A tyrosine on a loop of the target lies against a nanobody, surrounded by side chains from the nanobody's framework and all three of its binding loops, the CDRs. The target is a DUF1801 domain-containing protein from Nocardioides. All structures and effects described here come from a structural model: plausible predictions, but untested by experiment.

Target sequence: MARKFADVESYLASFPDDVRAVLEAVRRAVLRAVPDAEETIAYDMPTYRLDGTALVHFAGWTTFVSLYPMPVFEGALETELAAYRATRGTGRFPLDRPIPYDLIEQVVRAMAAARS

Starting nanobody: QVQLVESGGGLVQAGGSLRLSCAASGSTSNVLVTGWYRQAPGKERELVAAIFDDSLKYYADSVKGRFTISRDNAKNTVYLQMNSLKPEDTAVYYCNFEKYNPYSKDFRSRDYWGKGTPVTVSS

Predicted structure:
């Protein structure tokens, strides 16, 4: 598969410094949740796989960072996620306000735990 | 279980247009991400365009401004409008779905690929 970015590092390098710093922090949050995931590129965006299947993608856009998929949860976690929910199971985190890195880590950790 | 059927390929002269369609069997499937890829003879398959959620679109630099991806959610069908075609666009075009049920407890995504539709652009 020919890809525009060879790896996540080259993907991150394609962004301006301020957006790149945000995306690097999102990357760290994902890896804290799933340190054993295979980090790769799919659809020209950072992709994390467990057991040979994709768990989550993230990407930088003009005004937000996307997290895909962001499933529906129950209880307090879903209450916090509701403000970030877009269509088709996508989360959008606006760049004009603080990115909730701990919330992102919680989502990814919950997704990974449900697979076991 | 899910099959993707591409259509709309064929032979066209440079400067012409084609519209590719990608329809899923089992129209109750939830399609989360769709990509159009192409593979020219002797080359690796490459991403051409993708559509995420209902509005986010990606285009490879080589096709930006000429190709448009769109989705008809009622028909569970994704289109690739290809305008101002060039001989270097000659390839087999494949659609790909990443399918995910946001209410599934296993949270797994699955990839599905079509068989491909050939496009030939002659001088």
């Amino acid at each position: 598969m020919a890809r525009k970015f060879a790896d996540v590092e080259s993907y991150l390098a394609s962004f301006p410094d301020d957006v790149r710093a945000v995306l690097e922090a999102v990357r760290r949050a994902v890896l804290r949740a799933v340190p054993d995931a295979e980090e790769t590129i799919a659809y020209d965006m950072p992709t994390y796989r467990l057991d040979g299947t994709a768990l989550v993608h993230f990407a930088g856009w003009t005004t937000f960072v996307s997290l895909y998929p962001m499933p529906v949860f129950e209880g307090a976690l879903e209450t916090e996620l509701a403000a970030y929910r877009a269509t088709r199971g996508t989360g959008r985190f606006p760049l004009d306000r603080p990115i909730p890195y701990d919330l992102i880590e919680q989502v990814v950790r919950a997704m990974a735990a449900a697979r076991s | 279980q899910v099959q993707l059927v591409e259509s709309g390929g064929g032979l066209v002269q440079a400067g012409g247009s084609l519209r590719l369609s990608c329809a899923a069997s089992g129209s109750t499937s939830n399609v989360l991400v769709t990509g159009w890829y192409r593979q020219a003879p002797g080359k690796e398959r490459e991403l051409v365009a993708a559509i995420f959620d209902d509005s986010l679109k990606y285009y490879a630099d080589s096709v930006k401004g000429r190709f448009t991806i769109s989705r008809d959610n009622a028909k569970n069908t994704v289109y690739l409008q290809m305008n101002s075609l060039k001989p270097e666009d000659t390839a087999v075009y494949y659609c790909n779905f990443e399918k995910y049920n946001p209410y599934s407890k296993d949270f797994r995504s699955r990839d599905y690929w079509g068989k491909g539709t050939p496009v030939t652009v002659s001088s």

Numbering runs sequentially along each chain, with no antibody scheme, so that tyrosine is the target's Tyr43. Every substitution is in the binder. Each mutant is built on and compared with the template, the best design so far.

## Mutant 1: L32F and D54N

What happens if CDR1 gains a ring through L32F while CDR2 loses a charge through D54N?

Prediction: The effect is strongly negative, and the model finds no reliable way to seat the binder. In the template, Leu32 only grazes the target's Arg88, whereas Asp54 forms a salt bridge with it and hydrogen bonds to the target's Thr87. Asparagine cannot keep the charge pairing, and phenylalanine needs more room. Either could contribute.

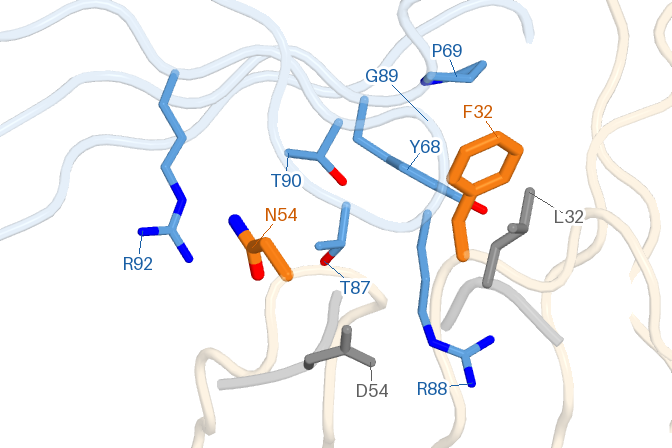
D54N and L32F laid onto the template's pose near the target's Thr87 and Arg88, with old side chains gray, new ones orange and target residues blue. Throughout, dashed lines are the polar contacts of just the one model drawn; the text follows the consensus of the predictions, so the two can differ.

## Mutant 2: F52Y and F107L

How does the binder take F52Y in CDR2 together with F107L in CDR3?

Prediction: Again no dependable pose emerges, a large negative effect. The template's Phe52 rests against the target's Tyr43, Met45 and Trp61, and its Phe107 covers the target's Pro71, Phe73, Met111 and Ala114. Both patches are largely hydrophobic. An added hydroxyl may suit the first poorly, or leucine may underfill the second.

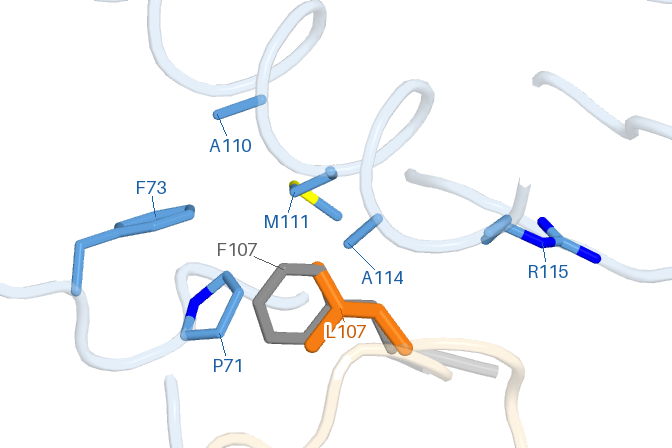
F107L beside the target's Pro71, Phe73, Met111 and Ala114.

## Mutant 3: L56M and K57R

What about two conservative substitutions in CDR2, L56M and K57R?

Prediction: The effect is negative. Like leucine, the binder's Met56 touches the target's Trp61 and Phe64, but it trades Arg92 for Ser66 and Tyr68. Position 57 merely brushes the target's Trp61 with either side chain. The binder's Asp54 loses a hydrogen bond to the target's Thr87, but others form elsewhere, so the contacts offer no clear cause.

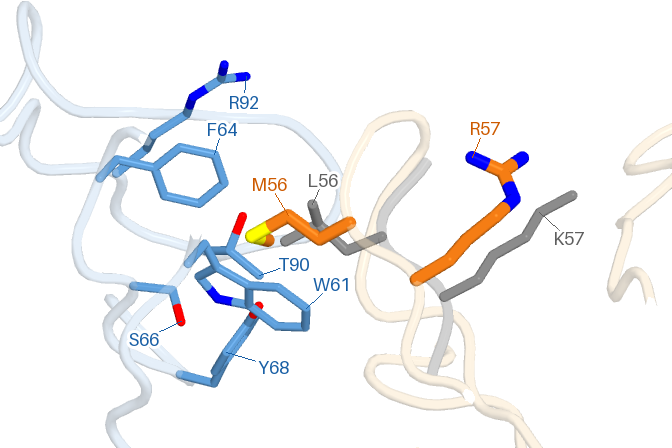
L56M and K57R near the target's Trp61, Phe64, Ser66, Tyr68 and Arg92.

## Mutant 4: Y100L

Can leucine stand in for a CDR3 tyrosine, as in Y100L?

Prediction: This single substitution has a negative effect. The binder's Tyr100 spans the target's Pro69 and Pro71, while leucine reaches only Pro69. Aromatic faces stack well against proline, which suggests that this loop prefers a flat ring to a branched side chain.

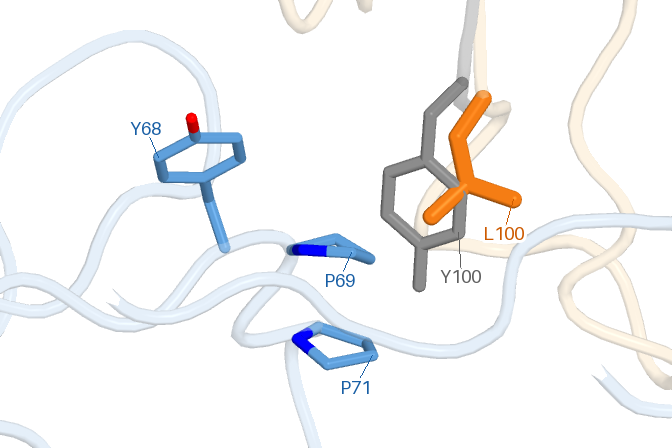
Y100L beside the target's Pro69 and Pro71.

## Mutant 5: V31T and V33F

What follows from making one CDR1 valine polar and another aromatic, with V31T and V33F?

Prediction: The net effect is neutral. The binder's Thr31 gains a backbone hydrogen bond to the target's Arg88, and Phe33 extends beyond the target's Tyr43 to His57 and Tyr68. Meanwhile, the binder's Ser55 and Asn73 lose hydrogen bonds to the target's Arg92 and Arg88, respectively. Gains and losses may cancel.

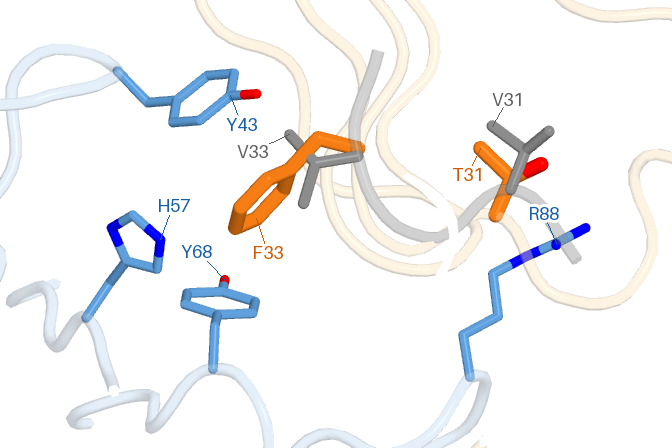
V33F and V31T with the target's Tyr43, His57, Tyr68 and Arg88.

## Mutant 6: F52W and Y103H

How do two ring exchanges fare, F52W in CDR2 and Y103H in CDR3?

Prediction: Negative, with the binder adopting a different pose. Its residue 52 leaves the target's Tyr43, Met45 and Trp61 for Tyr68, Pro69, Arg88 and Gly89. Its residue 103 leaves the target's Val72 for Ser14, Phe15 and Thr62. Tryptophan may be too bulky for the original site, although histidine could also drive the move.

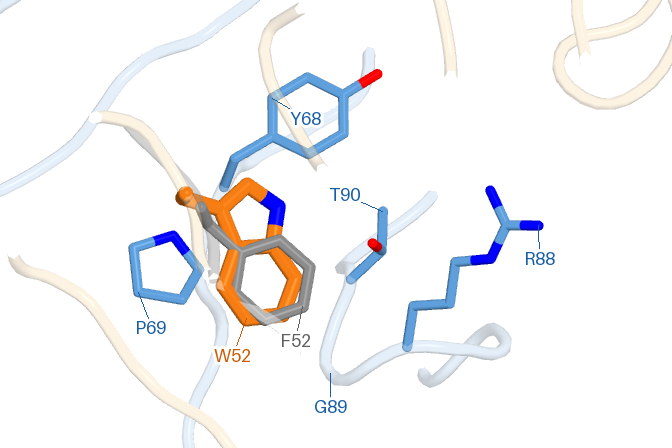
F52W, with the template laid onto the new pose, near the target's Tyr68, Pro69, Arg88 and Gly89.

## Mutant 7: D53T and D54W

Suppose D53T and D54W replace both neighboring aspartates of CDR2. What then?

Prediction: A strongly negative effect follows, with no trustworthy pose. The template's Asp53 pairs with the target's Arg92, and its Asp54 with Arg88. Removing both acids while adding a large ring plausibly leaves this positively charged patch poorly matched.

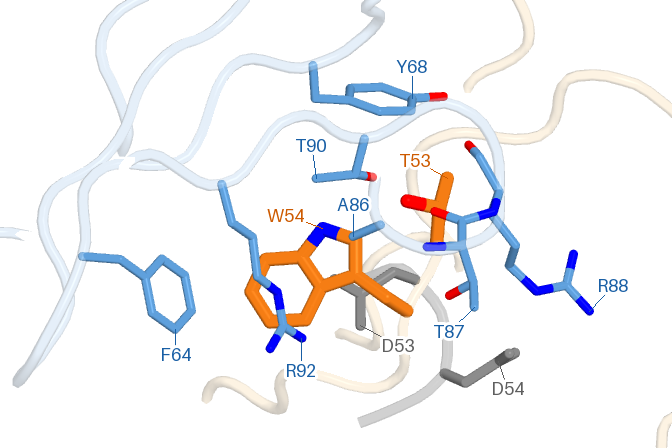
D54W and D53T laid onto the template's pose near the target's Thr87, Arg88 and Arg92.

## Mutant 8: V33I and S104V

What comes of adding a little hydrophobic bulk with V33I in CDR1 and S104V in CDR3?

Prediction: The effect is positive, and this mutant becomes the template. The binder's Ile33 lies against the target's Tyr43, as valine did, and its extra carbon may improve the fit. Position 104 makes no consistent target contact before or after. With no new partner for either, the contacts do not reveal which substitution helps.

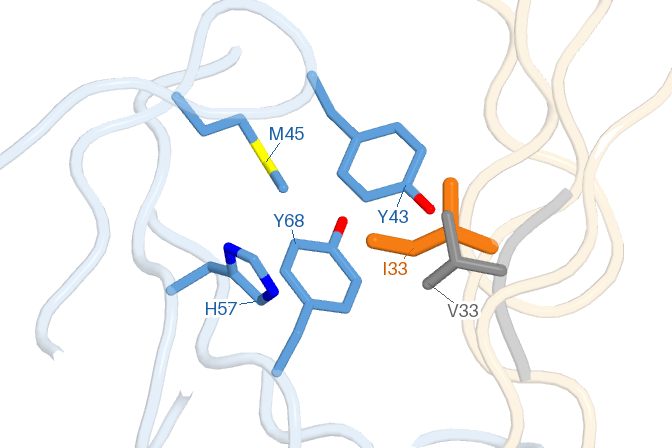
V33I beside the target's Tyr43, Met45, His57 and Tyr68.

## Mutant 9: V31W and R108Y

What do two new aromatics do, V31W in CDR1 and R108Y in CDR3?

Prediction: Essentially no change. In the current template, Val31 makes a backbone hydrogen bond to the target's Arg88, which Trp31 only skims. The binder's Tyr108 escapes arginine's like-charge encounter with the target's Arg115, but gives up a hydrogen bond and packing with the target's Thr53. Neither ring finds much surface to cover.

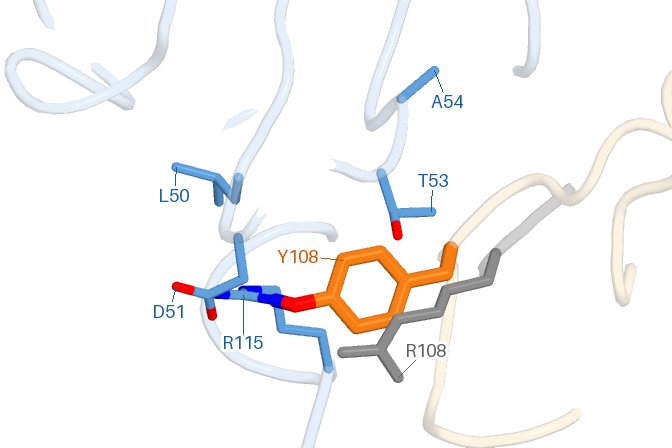
R108Y near the target's Thr53 and Arg115.

## Mutant 10: R108L

And if that arginine alone is replaced, by R108L?

Prediction: The effect is again neutral. The binder's Leu108 keeps the packing against the target's Thr53 and Arg115, shedding both the hydrogen bond and the like-charge pairing. Farther away, the salt bridge between the binder's Asp61 and the target's Lys4 disappears. Any repulsion at position 108 seems to matter little overall.

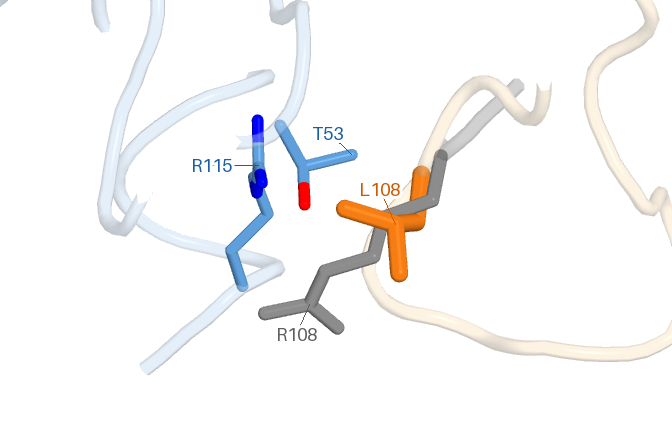
R108L with the target's Thr53 and Arg115.

## Mutant 11: S29Y and D54I

How does S29Y in CDR1 combine with D54I in CDR2?

Prediction: Together they make no appreciable difference. The binder's Ile54 rests on the target's Thr87, giving up the hydrogen bond there and the salt bridge to Arg88. The binder's Tyr29 now lies against Arg88 and hydrogen bonds to it, where serine hardly reached. Tyrosine may be compensating; either way, an acid at position 54 is not indispensable here.

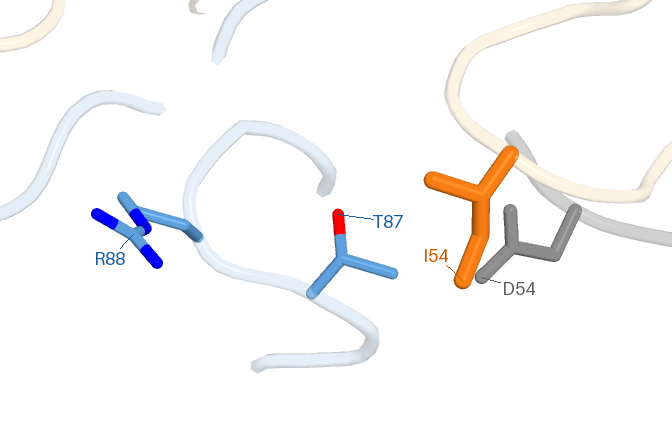
D54I beside the target's Thr87 and Arg88.

## Mutant 12: D106E

What does lengthening a CDR3 acid with D106E do?

Prediction: The effect is negligible. The binder's Asp106 scarcely touches the target's Arg115, and glutamate makes no lasting target contact. A longer reach toward an opposite charge does not guarantee a salt bridge.

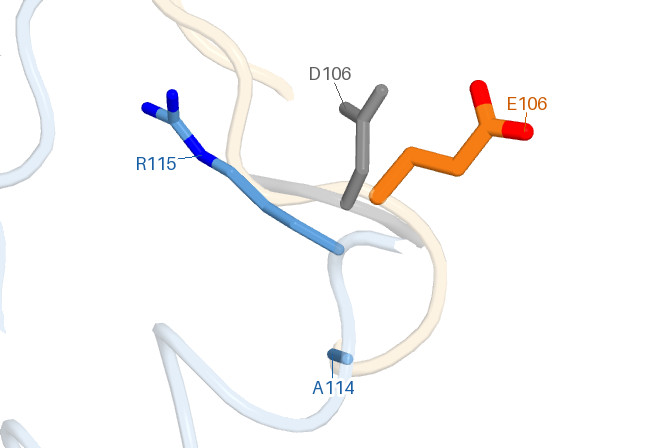
D106E near the target's Ala114 and Arg115.

## Mutant 13: F52M and Y100F

What if F52M swaps a ring for a flexible chain while Y100F removes a hydroxyl?

Prediction: The effect is strongly positive, giving a new template. The binder's Met52 keeps the target's Met45, Trp61 and Tyr68 as partners and releases Tyr43. Its Phe100 stays on the target's Pro69, exchanging Pro71 for Arg88 and Gly89. Nearby, the binder's Asp53 leaves the target's Arg92 and hydrogen bonds to Thr87, while its Asn30 bonds to Arg88. Methionine's flexibility and a less polar ring may let the loops settle better, but their contributions cannot be separated.

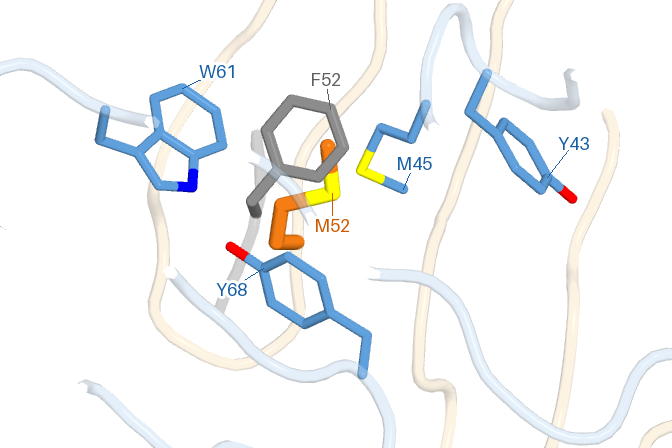
F52M among the target's Tyr43, Met45, Trp61 and Tyr68.

## Mutant 14: G35P and D106N

What results from G35P at the end of CDR1, paired with D106N in CDR3?

Prediction: A large negative effect. The binder's Pro35 presses against the target's Tyr43, which glycine only grazed. The binder's Tyr37 and Asn96 both lose their packing on that ring, and Asn96 also loses its hydrogen bond. Position 106 remains without a stable target contact. Proline is the likelier cause, since it can both crowd the site and distort the backbone.

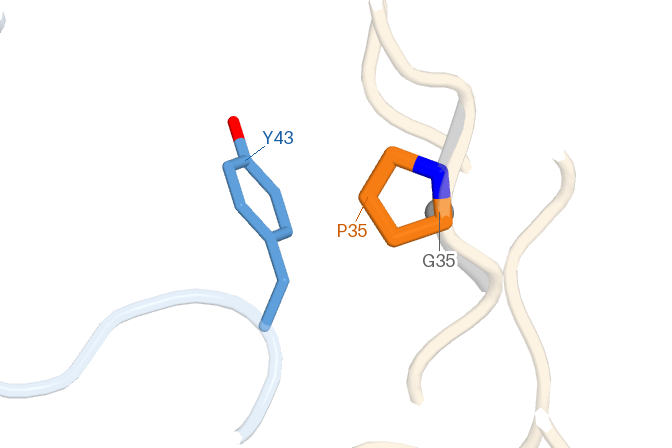
G35P beside the target's Tyr43.

## Mutant 15: D54Y and Y103I

How does the template respond to gaining one tyrosine and losing another, through D54Y and Y103I?

Prediction: The effect comes out negative. The template's Asp54 now hydrogen bonds to the target's Tyr68, touches Thr90 and forms a salt bridge with Arg92. Its Tyr103 rests on the target's Val72. Neither replacement holds a consistent contact, so either loss could account for the decline.

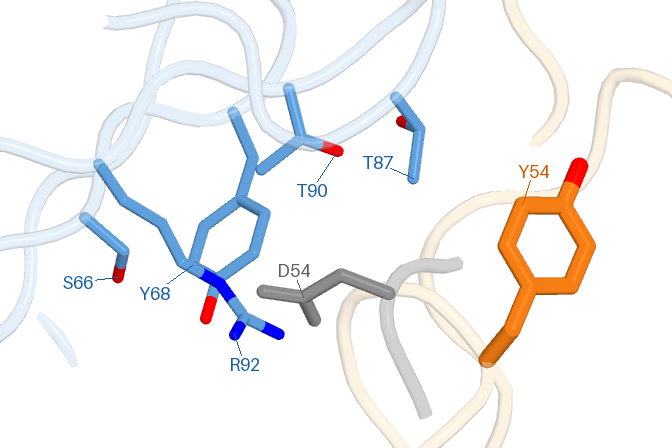
D54Y near the target's Tyr68, Thr90 and Arg92.

## Mutant 16: D53S and E98H

Can other polar residues replace two acids, with D53S in CDR2 and E98H in CDR3?

Prediction: Here the effect is strongly negative. The binder's Ser53 keeps a hydrogen bond to the target's Thr90 but loses Thr87 and Gly89. Its His98 still touches the target's Tyr43 but lacks glutamate's packing and hydrogen bond with His57. Both carboxylates appear well suited to accepting hydrogen bonds here, though neither is tested alone.

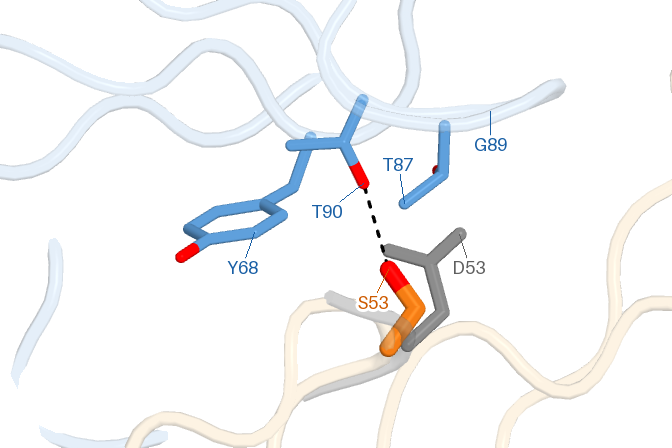
D53S near the target's Thr87, Gly89 and Thr90.

## Mutant 17: Y58N

What happens when Y58N shrinks a CDR2 tyrosine to a small amide?

Prediction: This substitution has a positive effect and is carried forward. The binder's Tyr58 hydrogen bonds to the target's Asp44. Asn58 still touches Asp44 but bonds to the backbone of the target's Tyr43 instead, and the binder's Ala50 now meets Tyr43 too. The shorter side chain probably lets this loop nestle closer.

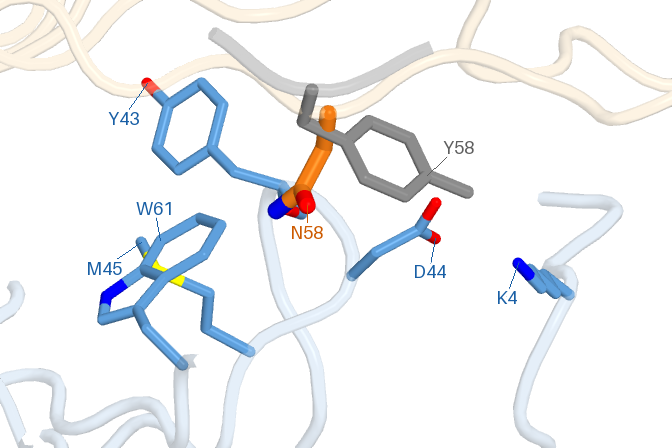
Y58N beside the target's Tyr43 and Asp44.

## What this target wants

The best design is mutant 17, carrying V33I, F52M, Y58N, Y100F and S104V. It is predicted to be far better than the start, with a confidently modelled interface.

Final nanobody: QVQLVESGGGLVQAGGSLRLSCAASGSTSNVLITGWYRQAPGKERELVAAIMDDSLKNYADSVKGRFTISRDNAKNTVYLQMNSLKPEDTAVYYCNFEKFNPYVKDFRSRDYWGKGTPVTVSS

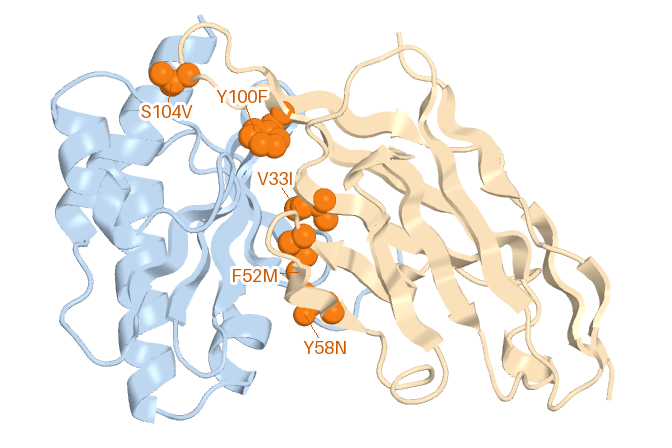
The whole final complex, with the target pale blue, the binder pale orange and side chains that differ from the start as orange spheres.

The predictions favor a close fit around the target's Tyr43. The binder supplies packing from Ile33, Tyr37, Leu47 and Ala50, hydrogen bonds from Asn58 and Asn96, and room at Gly35. Its Glu98 links this site to the target's His57. Framework residues 44 and 45 hold the target's N-terminus, and the binder's Asp61 pairs with the target's Lys4.

In CDR2, the model favors flexible Met52 and aliphatic Leu56 against the hydrophobic patch around the target's Trp61. Beside them it favors acids: Asp53 for the target's Thr87 and Thr90, and Asp54 for its Tyr68 and Arg92.

In CDR3, it favors rings at 100, 103 and 107, with Val104 now also in contact, covering the target's loop from Pro69 to Phe73 and reaching Met111. Changing the side chains at binder positions 106 and 108 offers little predicted gain.

The predictions argue against leucine at binder position 100. More tentatively, because these changes came in pairs, they argue against proline at 35, larger rings at 52, aromatics at 54, removing the rings at 103 and 107, and replacing the acids at 53 and 98.